# Side-chain replacements in a minibinder for an McjB-like domain

The site on this target mixes hydrophobic side chains with lysines and strands whose backbone offers hydrogen bonds. A binder has to cover the nonpolar surface without burying polar groups that lack a partner. The target is a microcin J25-processing protein McjB C-terminal domain-containing protein from Oceanospirillales, possibly just one domain of it, and the binder is a helical protein of 93 residues. All structures and outcomes here are computational predictions, not measurements.

Target sequence: MVSINQLKSKINTFLKLSLLEKVWLFFLYPLSGLARALILTLKYKRLSTYFGFYLKNTQLSIPTTEAQKIRALRIGKTVELCSRYTFWESKCLVQAVMAITLLKYYRIPYVMHLGATLTNDKDEPMKAHAWVLVGDRVITGRAGHKAFSITATYTSECIHDD

Starting binder: NEDIEDKFQEFLTMFVMYRVANPDKSNEELVKDFKEEVEDEFDEKEFKEYHKKAKDEAEKALKDDKDDKKVELGEAYLLIFDLFKELAKKEDQ

The predicted pose of the binder on its target:
């Protein structure tokens, strides 16, 4: 009885995916579990080196091609799809790790942000969020990201003037 | 290495990372985990400087209601300091 309708929905969604997206799901599903385990066990500084080159709270965009943006958007949608069906917590930080892993593999430039916003809720006075950009496209963590003030920026490339 | 402002920004970033990584933890659990993570880097002189800078930035940001980013960052700094003060009181009792 639990998840019979979920099981039917999962099967229908899987059958409609392209071969590439099926291969991505086969990789992403165990990756999401590994990512969650690493988030729970690694020290923050070590985990953050995987995100990219730290740029404080700078807001920026790295030039990308349209082909790269299209692939990145497909990656983001597949990551979101995968995260709906995991047993473990797979929210915005796990999704960011999943996406940047594929973005690194395809050598697609990205920017990852962490952000915070304050609330009037005494039980949760600060909310936090993570999102990933490729060019001008938000590929993970898009919902509500504009409400957050950027506290950290990580890029796929080292940014310098020379 | 990095100046004091950069280290304070890293401090805020670490707390935000802990919040986003642990959406189901209570504030008390989160602050306890964060304190343990930064314990080796904690310096009371630097902490006092960070607190003063955060208070000054929050006061400046309050004068500009439409600069929501500066207001939120300044208040986030003060929130973290307040959470640490609350935790320190409980440990002494």
């Amino acid at each position: 009885m639990v998840s019979i309708n979920q099981l039917k929905s999962k099967i229908n969604t899987f059958l409609k995916l392209s071969l590439l997206e099926k291969v991505w799901l086969f990789f992403l599903y165990p990756l999401s579990g590994l990512a969650r385990a690493l988030i729970l066990t690694l020290k923050y500084k070590r985990l953050s080196t995987y995100f990219g080159f730290y740029l404080k709270n700078t807001q920026l965009s790295i030039p990308t091609t349209e082909a790269q943006k299209i692939r990145a958007l497909r990656i983001g949608k597949t990551v979101e799809l995968c995260s709906r069906y995991t047993f473990w917590e797979s929210k915005c930080l796990v999704q960011a790790v999943m996406a940047i892993t594929l973005l690194k593999y395809y050598r697609i430039p990205y920017v990852m942000h962490l952000g915070a916003t304050l609330t009037n809720d005494k039980d949760e006075p600060m909310k936090a969020h993570a999102w990933v950009l490729v060019g001008d496209r938000v590929i993970t963590g898009r919902a509500g990201h504009k409400a957050f003030s950027i506290t950290a920026t990580y890029t796929s490339e080292c940014i310098h003037d020379d | 290495n990095e100046d004091i402002e950069d280290k304070f920004q890293e401090f805020l970033t670490m707390f935000v990372m802990y919040r986003v990584a642990n959406p189901d933890k209570s504030n008390e659990e989160l602050v306890k985990d964060f304190k343990e993570e930064v314990e080796d880097e904690f310096d009371e002189k630097e902490f006092k400087e960070y607190h003063k800078k955060a208070k000054d930035e929050a006061e400046k940001a309050l004068k500009d209601d439409k600069d929501d980013k500066k207001v939120e960052l300044g208040e986030a700094y003060l929130l973290i300091f307040d959470l640490f003060k609350e935790l320190a009181k409980k440990e002494d009792q």

The binder's first helix lies across the target's Tyr44, Leu114, Ala128 and Thr151, while its fourth helix meets the target's Thr117, Leu118 and Ser149. Each mutant is made from the running best and compared with it, beginning with the starting design.

## L12V + F15W + R19Y

This mutant ranks lower than the starting design. The binder's Val12 loses Leu12's contact with target Thr151, and Trp15 meets target Met126 just as Phe15 does. Tyr19 adds a hydrogen bond to the Met126 backbone, but the binder's Ala21 loses one to target Arg36. The larger aromatics bring no net benefit in this combination.

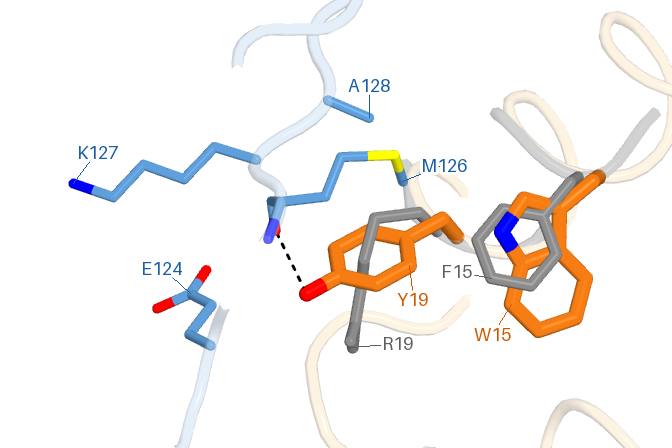
R19Y and F15W near target Met126, Lys127 and Ala128, with old side chains in gray, new ones in orange and target residues in blue. Here and below, any dashes link polar atoms that lie close in one sampled model; some don't hold up in repeat predictions, and the text doesn't count them.

## E10Y + E37N

The ranking is essentially unchanged, and the starting design stays. Binder Tyr10 rests against target Lys45 in place of a salt bridge. Binder Asn37 gives up a hydrogen bond to the target's Tyr44 backbone and makes one with Lys43. Both acids appear dispensable, though new contacts from the fourth helix may compensate.

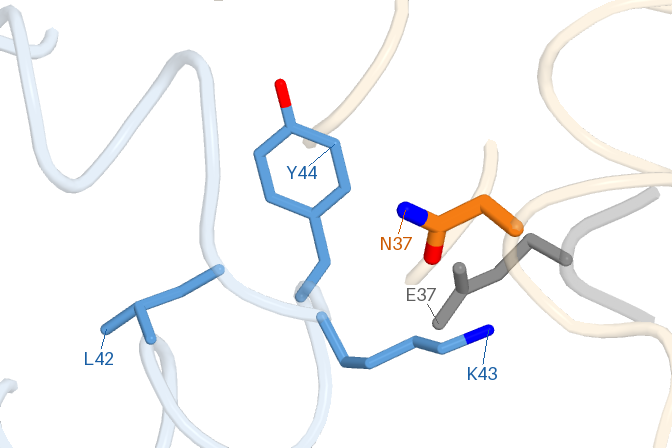
E37N beside target Leu42, Lys43 and Tyr44.

## M14D + V16T

This pair ranks level with the starting design and is not kept. Binder Asp14 exchanges a contact with target Tyr44 for a salt bridge to Lys45, and binder Thr16 hydrogen-bonds to target Thr151, which valine simply touches. The polar bonds may only repay the nonpolar contact they replace.

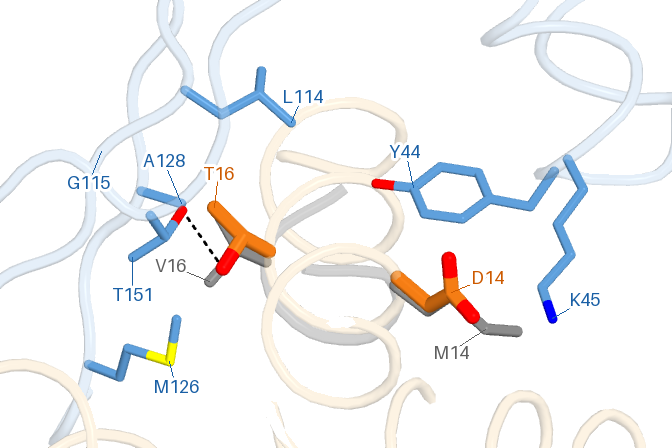
V16T and M14D with target Tyr44, Lys45 and Thr151.

## V20I + N27M + Y77R

The mutant outperforms the starting design in silico and becomes the running best. Binder Val20 sits in a pocket formed by the target's Leu93, Ala128 and His129, and isoleucine, one carbon larger, also reaches Leu114 and Ala130. Binder Met27 keeps the contact with target Pro125, while position 77 makes no lasting contact before or after. A fuller pocket is a plausible cause, but the binder's Arg19 also gains a salt bridge to target Glu124.

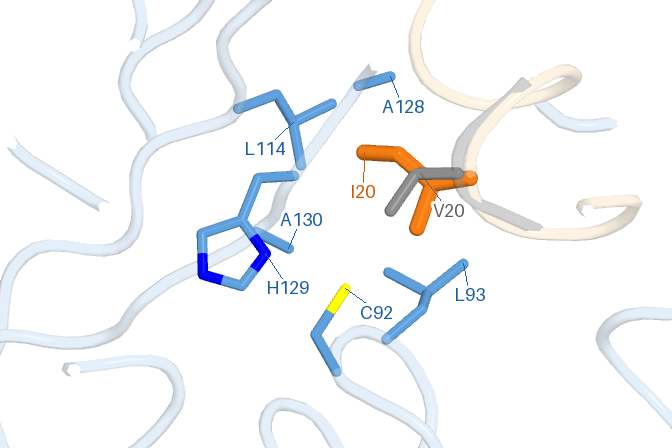
V20I among target Leu93, Leu114, Ala128, His129 and Ala130.

## R19V + E37D

These replacements leave the ranking about where it is and are not carried forward. Binder Val19 keeps target Ala128 but loses Met126 and the Glu124 salt bridge, which therefore seems inessential. The shorter binder Asp37 no longer reaches target Tyr44.

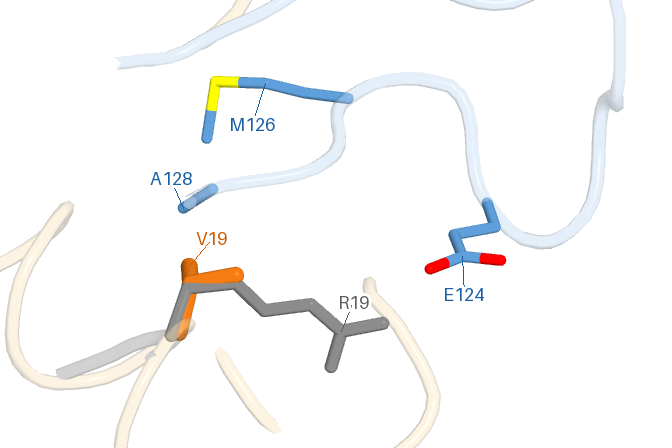
R19V near target Glu124, Met126 and Ala128.

## I20P + L79R

This mutant ranks far lower, and no reliable complex is predicted, so its contacts cannot be read. Proline at binder position 20 removes the pocket-filling isoleucine and an amide hydrogen that the helix would use. Arg79 puts a charge where leucine meets target Pro125. Either could be responsible.

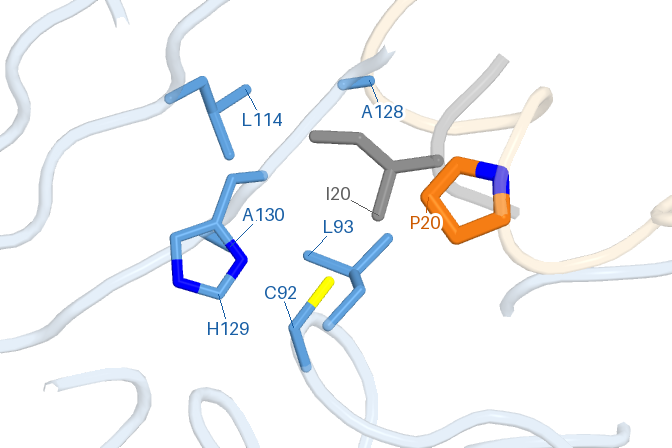
I20P at the pocket formed by target Leu93, Leu114, Ala128 and His129.

## E10Y + K69E + L79F

The combination underperforms the running best in silico. Binder Tyr10 again forfeits the salt bridge to target Lys45, while Phe79 extends from target Pro125 to Leu118 and Met126. Binder Glu69 cannot donate the hydrogen bonds that lysine makes to the target backbone at Lys146 and Phe148. Since E10Y is tolerated in an earlier mutant, suspicion falls on the other replacements, especially the charge reversal.

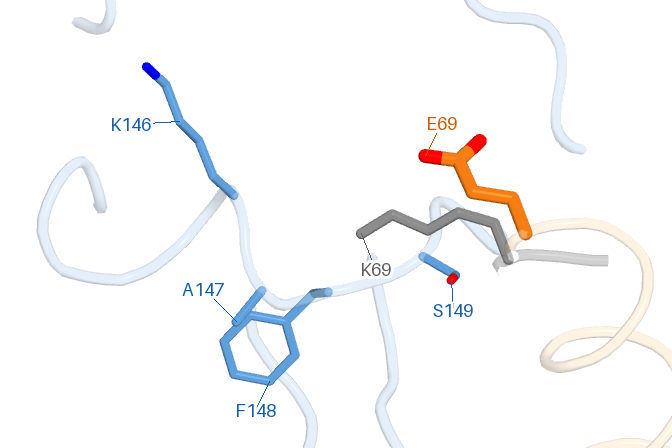
K69E beside target Lys146, Ala147, Phe148 and Ser149.

## Y18P + E75A

The ranking falls with this pair. Binder Pro18 still touches target Tyr44, and Ala75 grazes target Leu118 as glutamate does. Proline may distort the first helix, which would fit the loss of a hydrogen bond from the binder's Thr13 to target Tyr54.

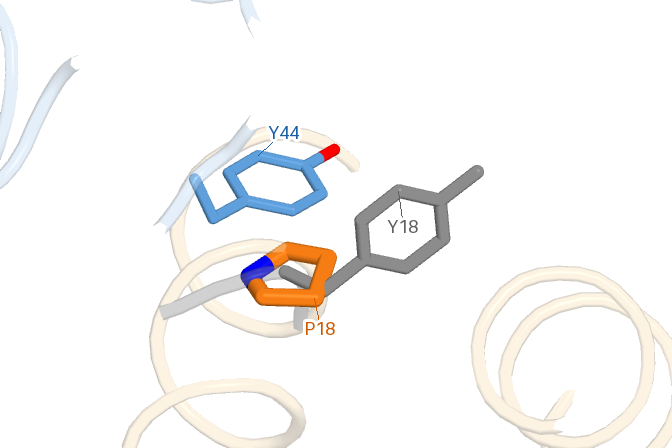
Y18P next to target Tyr44.

## Y18F + N22H

This mutant ranks higher and takes over as the running best. Binder Phe18 loses tyrosine's contact with target Tyr44. Binder His22, in the loop after the first helix, gives up asparagine's hydrogen bond to Tyr44 and only brushes target Leu40. With contacts mainly lost, the interface offers no explanation for the gain.

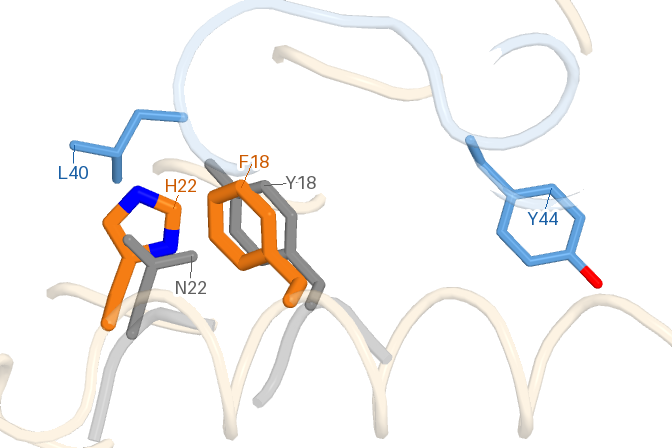
N22H and Y18F near target Leu40 and Tyr44.

## A21M + E72V

The mutant underperforms by a wide margin in silico. Binder Glu72 hydrogen-bonds to the target's Thr117, Ser149 and Leu118 backbone, whereas valine can only lean on Ser149. Binder Met21 reaches target Ile39 but loses the backbone hydrogen bond to Arg36. Dismantling the glutamate's network probably matters, although the bulkier Met21 may contribute.

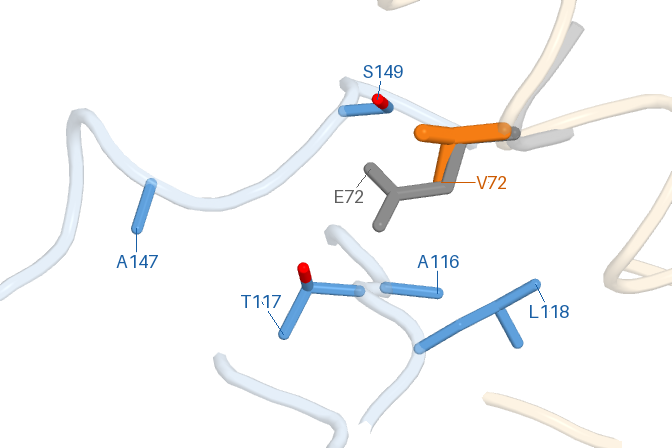
E72V with target Thr117, Leu118 and Ser149.

## L12A + T13G

These smaller side chains rank lower than the running best. Binder Ala12 no longer reaches target Thr151. Binder Thr13 fits against the target's Tyr44 and Ala152 and hydrogen-bonds to Thr151, while glycine leaves only faint contacts. Glycine likely costs both surface fit and helix stability.

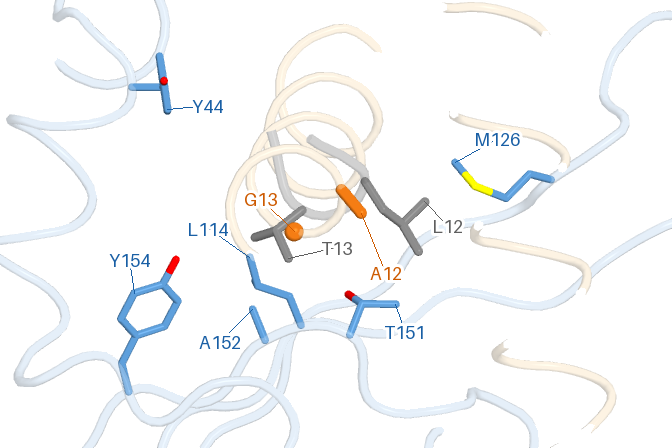
T13G and L12A facing target Tyr44, Thr151 and Ala152.

## L12M + M17L + E37T

Here the mutant underperforms in silico. Binder Leu17 keeps the target's Tyr44, Phe51 and Leu114 but exchanges Leu47 for Leu93. Neither Met12 nor Thr37 holds a target contact, and the binder's Thr13 loses its hydrogen bond to the Thr151 backbone. Flexible methionine may suit this hydrophobic patch better than branched leucine, but M17L is not tested alone.

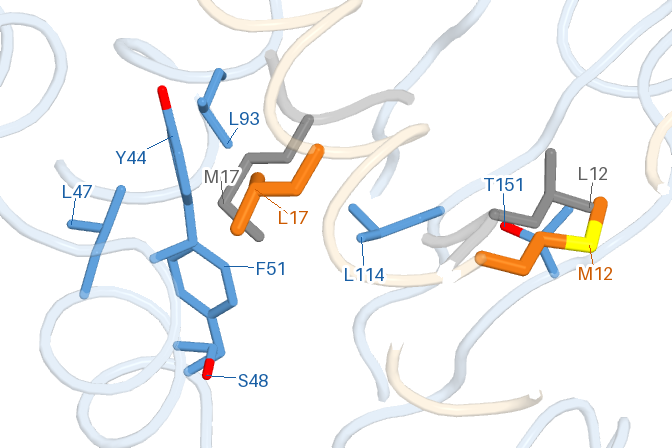
M17L and L12M with target Tyr44, Leu47, Phe51, Leu93, Leu114 and Thr151.

## E72R + E75K

Reversing both charges ranks lower. Binder Arg72 loses the glutamate's hydrogen bonds and merely skims the target's Lys146, Ala147 and Ser149. Binder Lys75 makes firmer contact with target Leu118, apparently too little to compensate. A long polar side chain seems a poor substitute for the carboxylate at position 72.

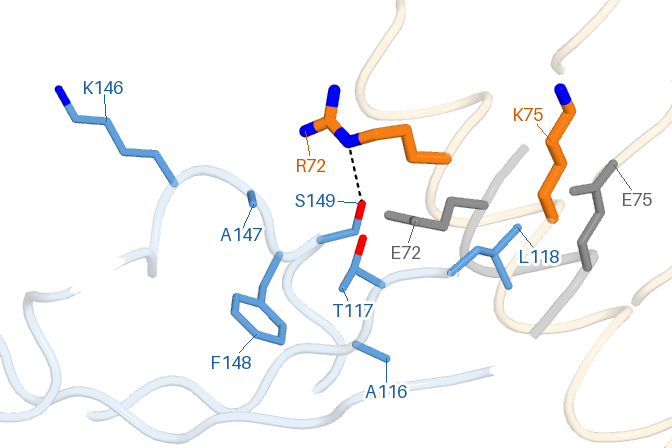
E72R and E75K near target Thr117, Leu118, Lys146 and Ser149.

## I20K + K69R

The ranking drops sharply, and the model cannot place the binder with confidence. Binder Lys20 would bring a charge into the largely nonpolar pocket by target Leu93. Binder Arg69 keeps the positive charge and could still donate a hydrogen bond to the target's Lys146 backbone, so Lys20 is the likelier cause.

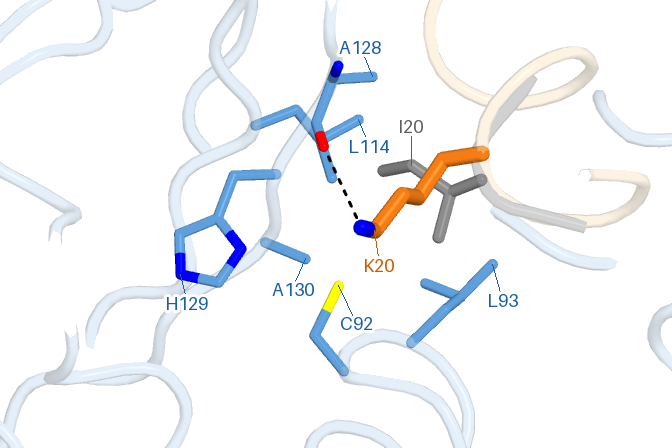
I20K at the pocket lined by target Leu93, Leu114, Ala128 and His129.

## L12I + P23Q

This pair outperforms the running best in silico and is carried forward. In the binder's loop, Pro23 touches target Glu89, whereas glutamine hydrogen-bonds to the target's Ala128 backbone. Binder Ile12 loses target Thr151, and the binder's Gln9 and Thr13 gain contacts with target Tyr54. The other replacements at position 12 also lose Thr151 and appear in lower-ranking mutants, so the new loop bond is the more plausible source of the gain.

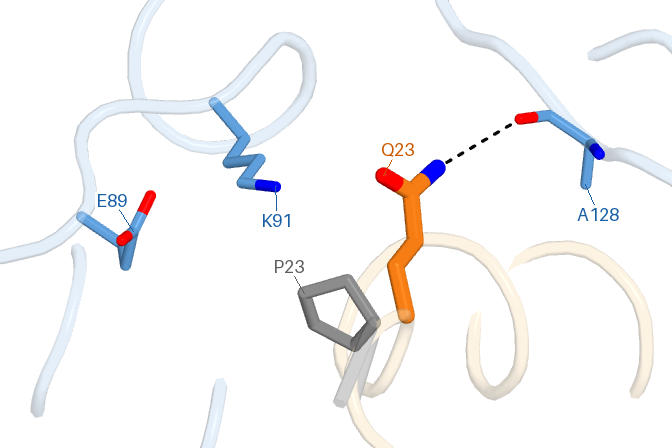
P23Q near target Glu89, Lys91 and Ala128.

## I20F + E72S

This mutant ranks much lower. Binder Phe20 stays in the pocket but exchanges target Leu114 for Cys92. Binder Ser72, too short to span the glutamate's partners, only grazes target Ser149. The first helix also loses its contacts with target Tyr54 and Tyr154. An oversized ring, the missing carboxylate or both could explain the drop.

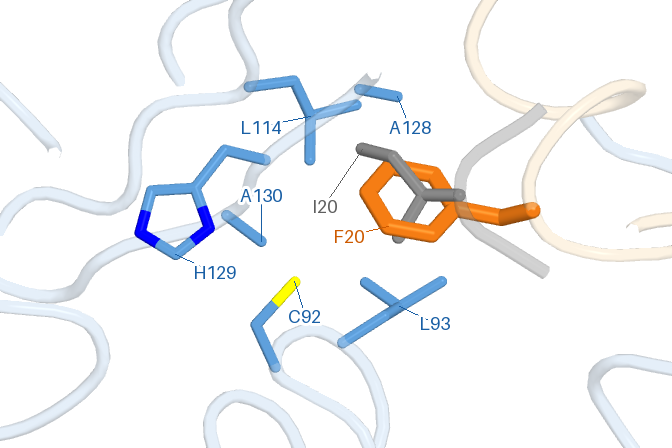
I20F among target Cys92, Leu93, Leu114, Ala128, His129 and Ala130.

## E37N + E75Q

Swapping these acids for amides makes no appreciable difference to the ranking, so the running best stands. Before and after, binder position 37 lightly touches target Lys43 and position 75 lightly touches target Leu118. Neither charge seems needed at the rim.

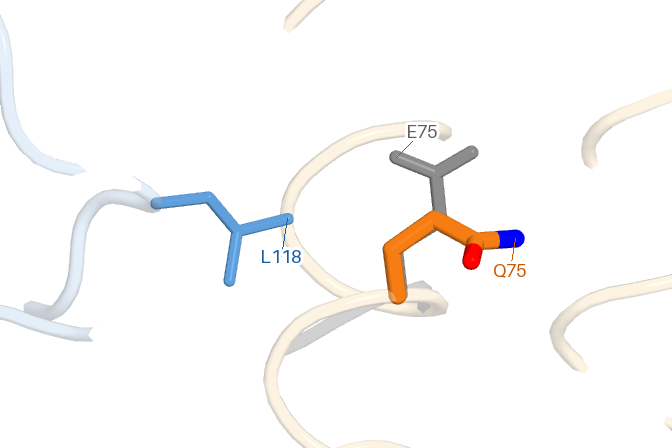
E75Q beside target Leu118.

## The resulting design

The best design overall carries L12I + Y18F + V20I + N22H + P23Q + N27M + Y77R. It ranks far higher than the start, and its interface is predicted with confidence.

Final binder: NEDIEDKFQEFITMFVMFRIAHQDKSMEELVKDFKEEVEDEFDEKEFKEYHKKAKDEAEKALKDDKDDKKVELGEARLLIFDLFKELAKKEDQ

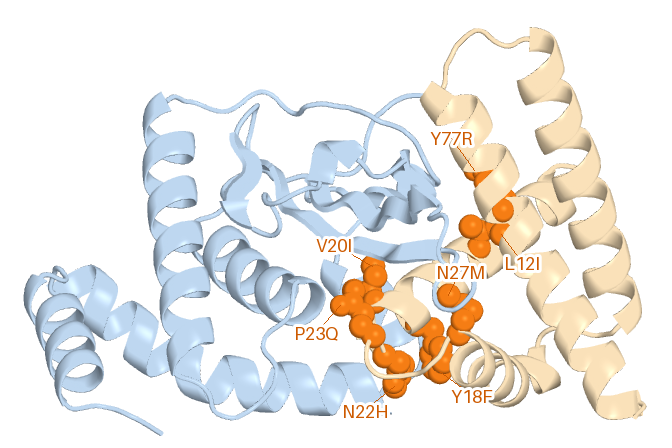
The final complex, with the target in pale blue, the binder in pale orange and side chains that differ from the start as orange spheres.

## What the predictions favor

The predictions favor a medium-sized aliphatic side chain at binder position 20, with isoleucine filling the target's pocket at Leu93, Leu114 and Ala128. Along the same helix, they favor keeping Met17 against the target's Tyr44, Leu47 and Phe51, and Thr13 near Tyr54 and Ala152. On the polar side, they favor binder Glu72 bridging the target's Thr117, Leu118 and Ser149, a hydrogen-bond donor such as Lys69 facing the target's Lys146 backbone, and Gln23 reaching its Ala128 backbone.

Mutants rank lower when they put proline or glycine in the first helix, lysine or phenylalanine at position 20, or valine, arginine or serine at position 72. Binder positions 10, 14, 19, 37 and 75 tolerate some changes of charge, and salt bridges there show little predicted benefit. Because every mutant combines replacements, these preferences for individual positions remain inferences.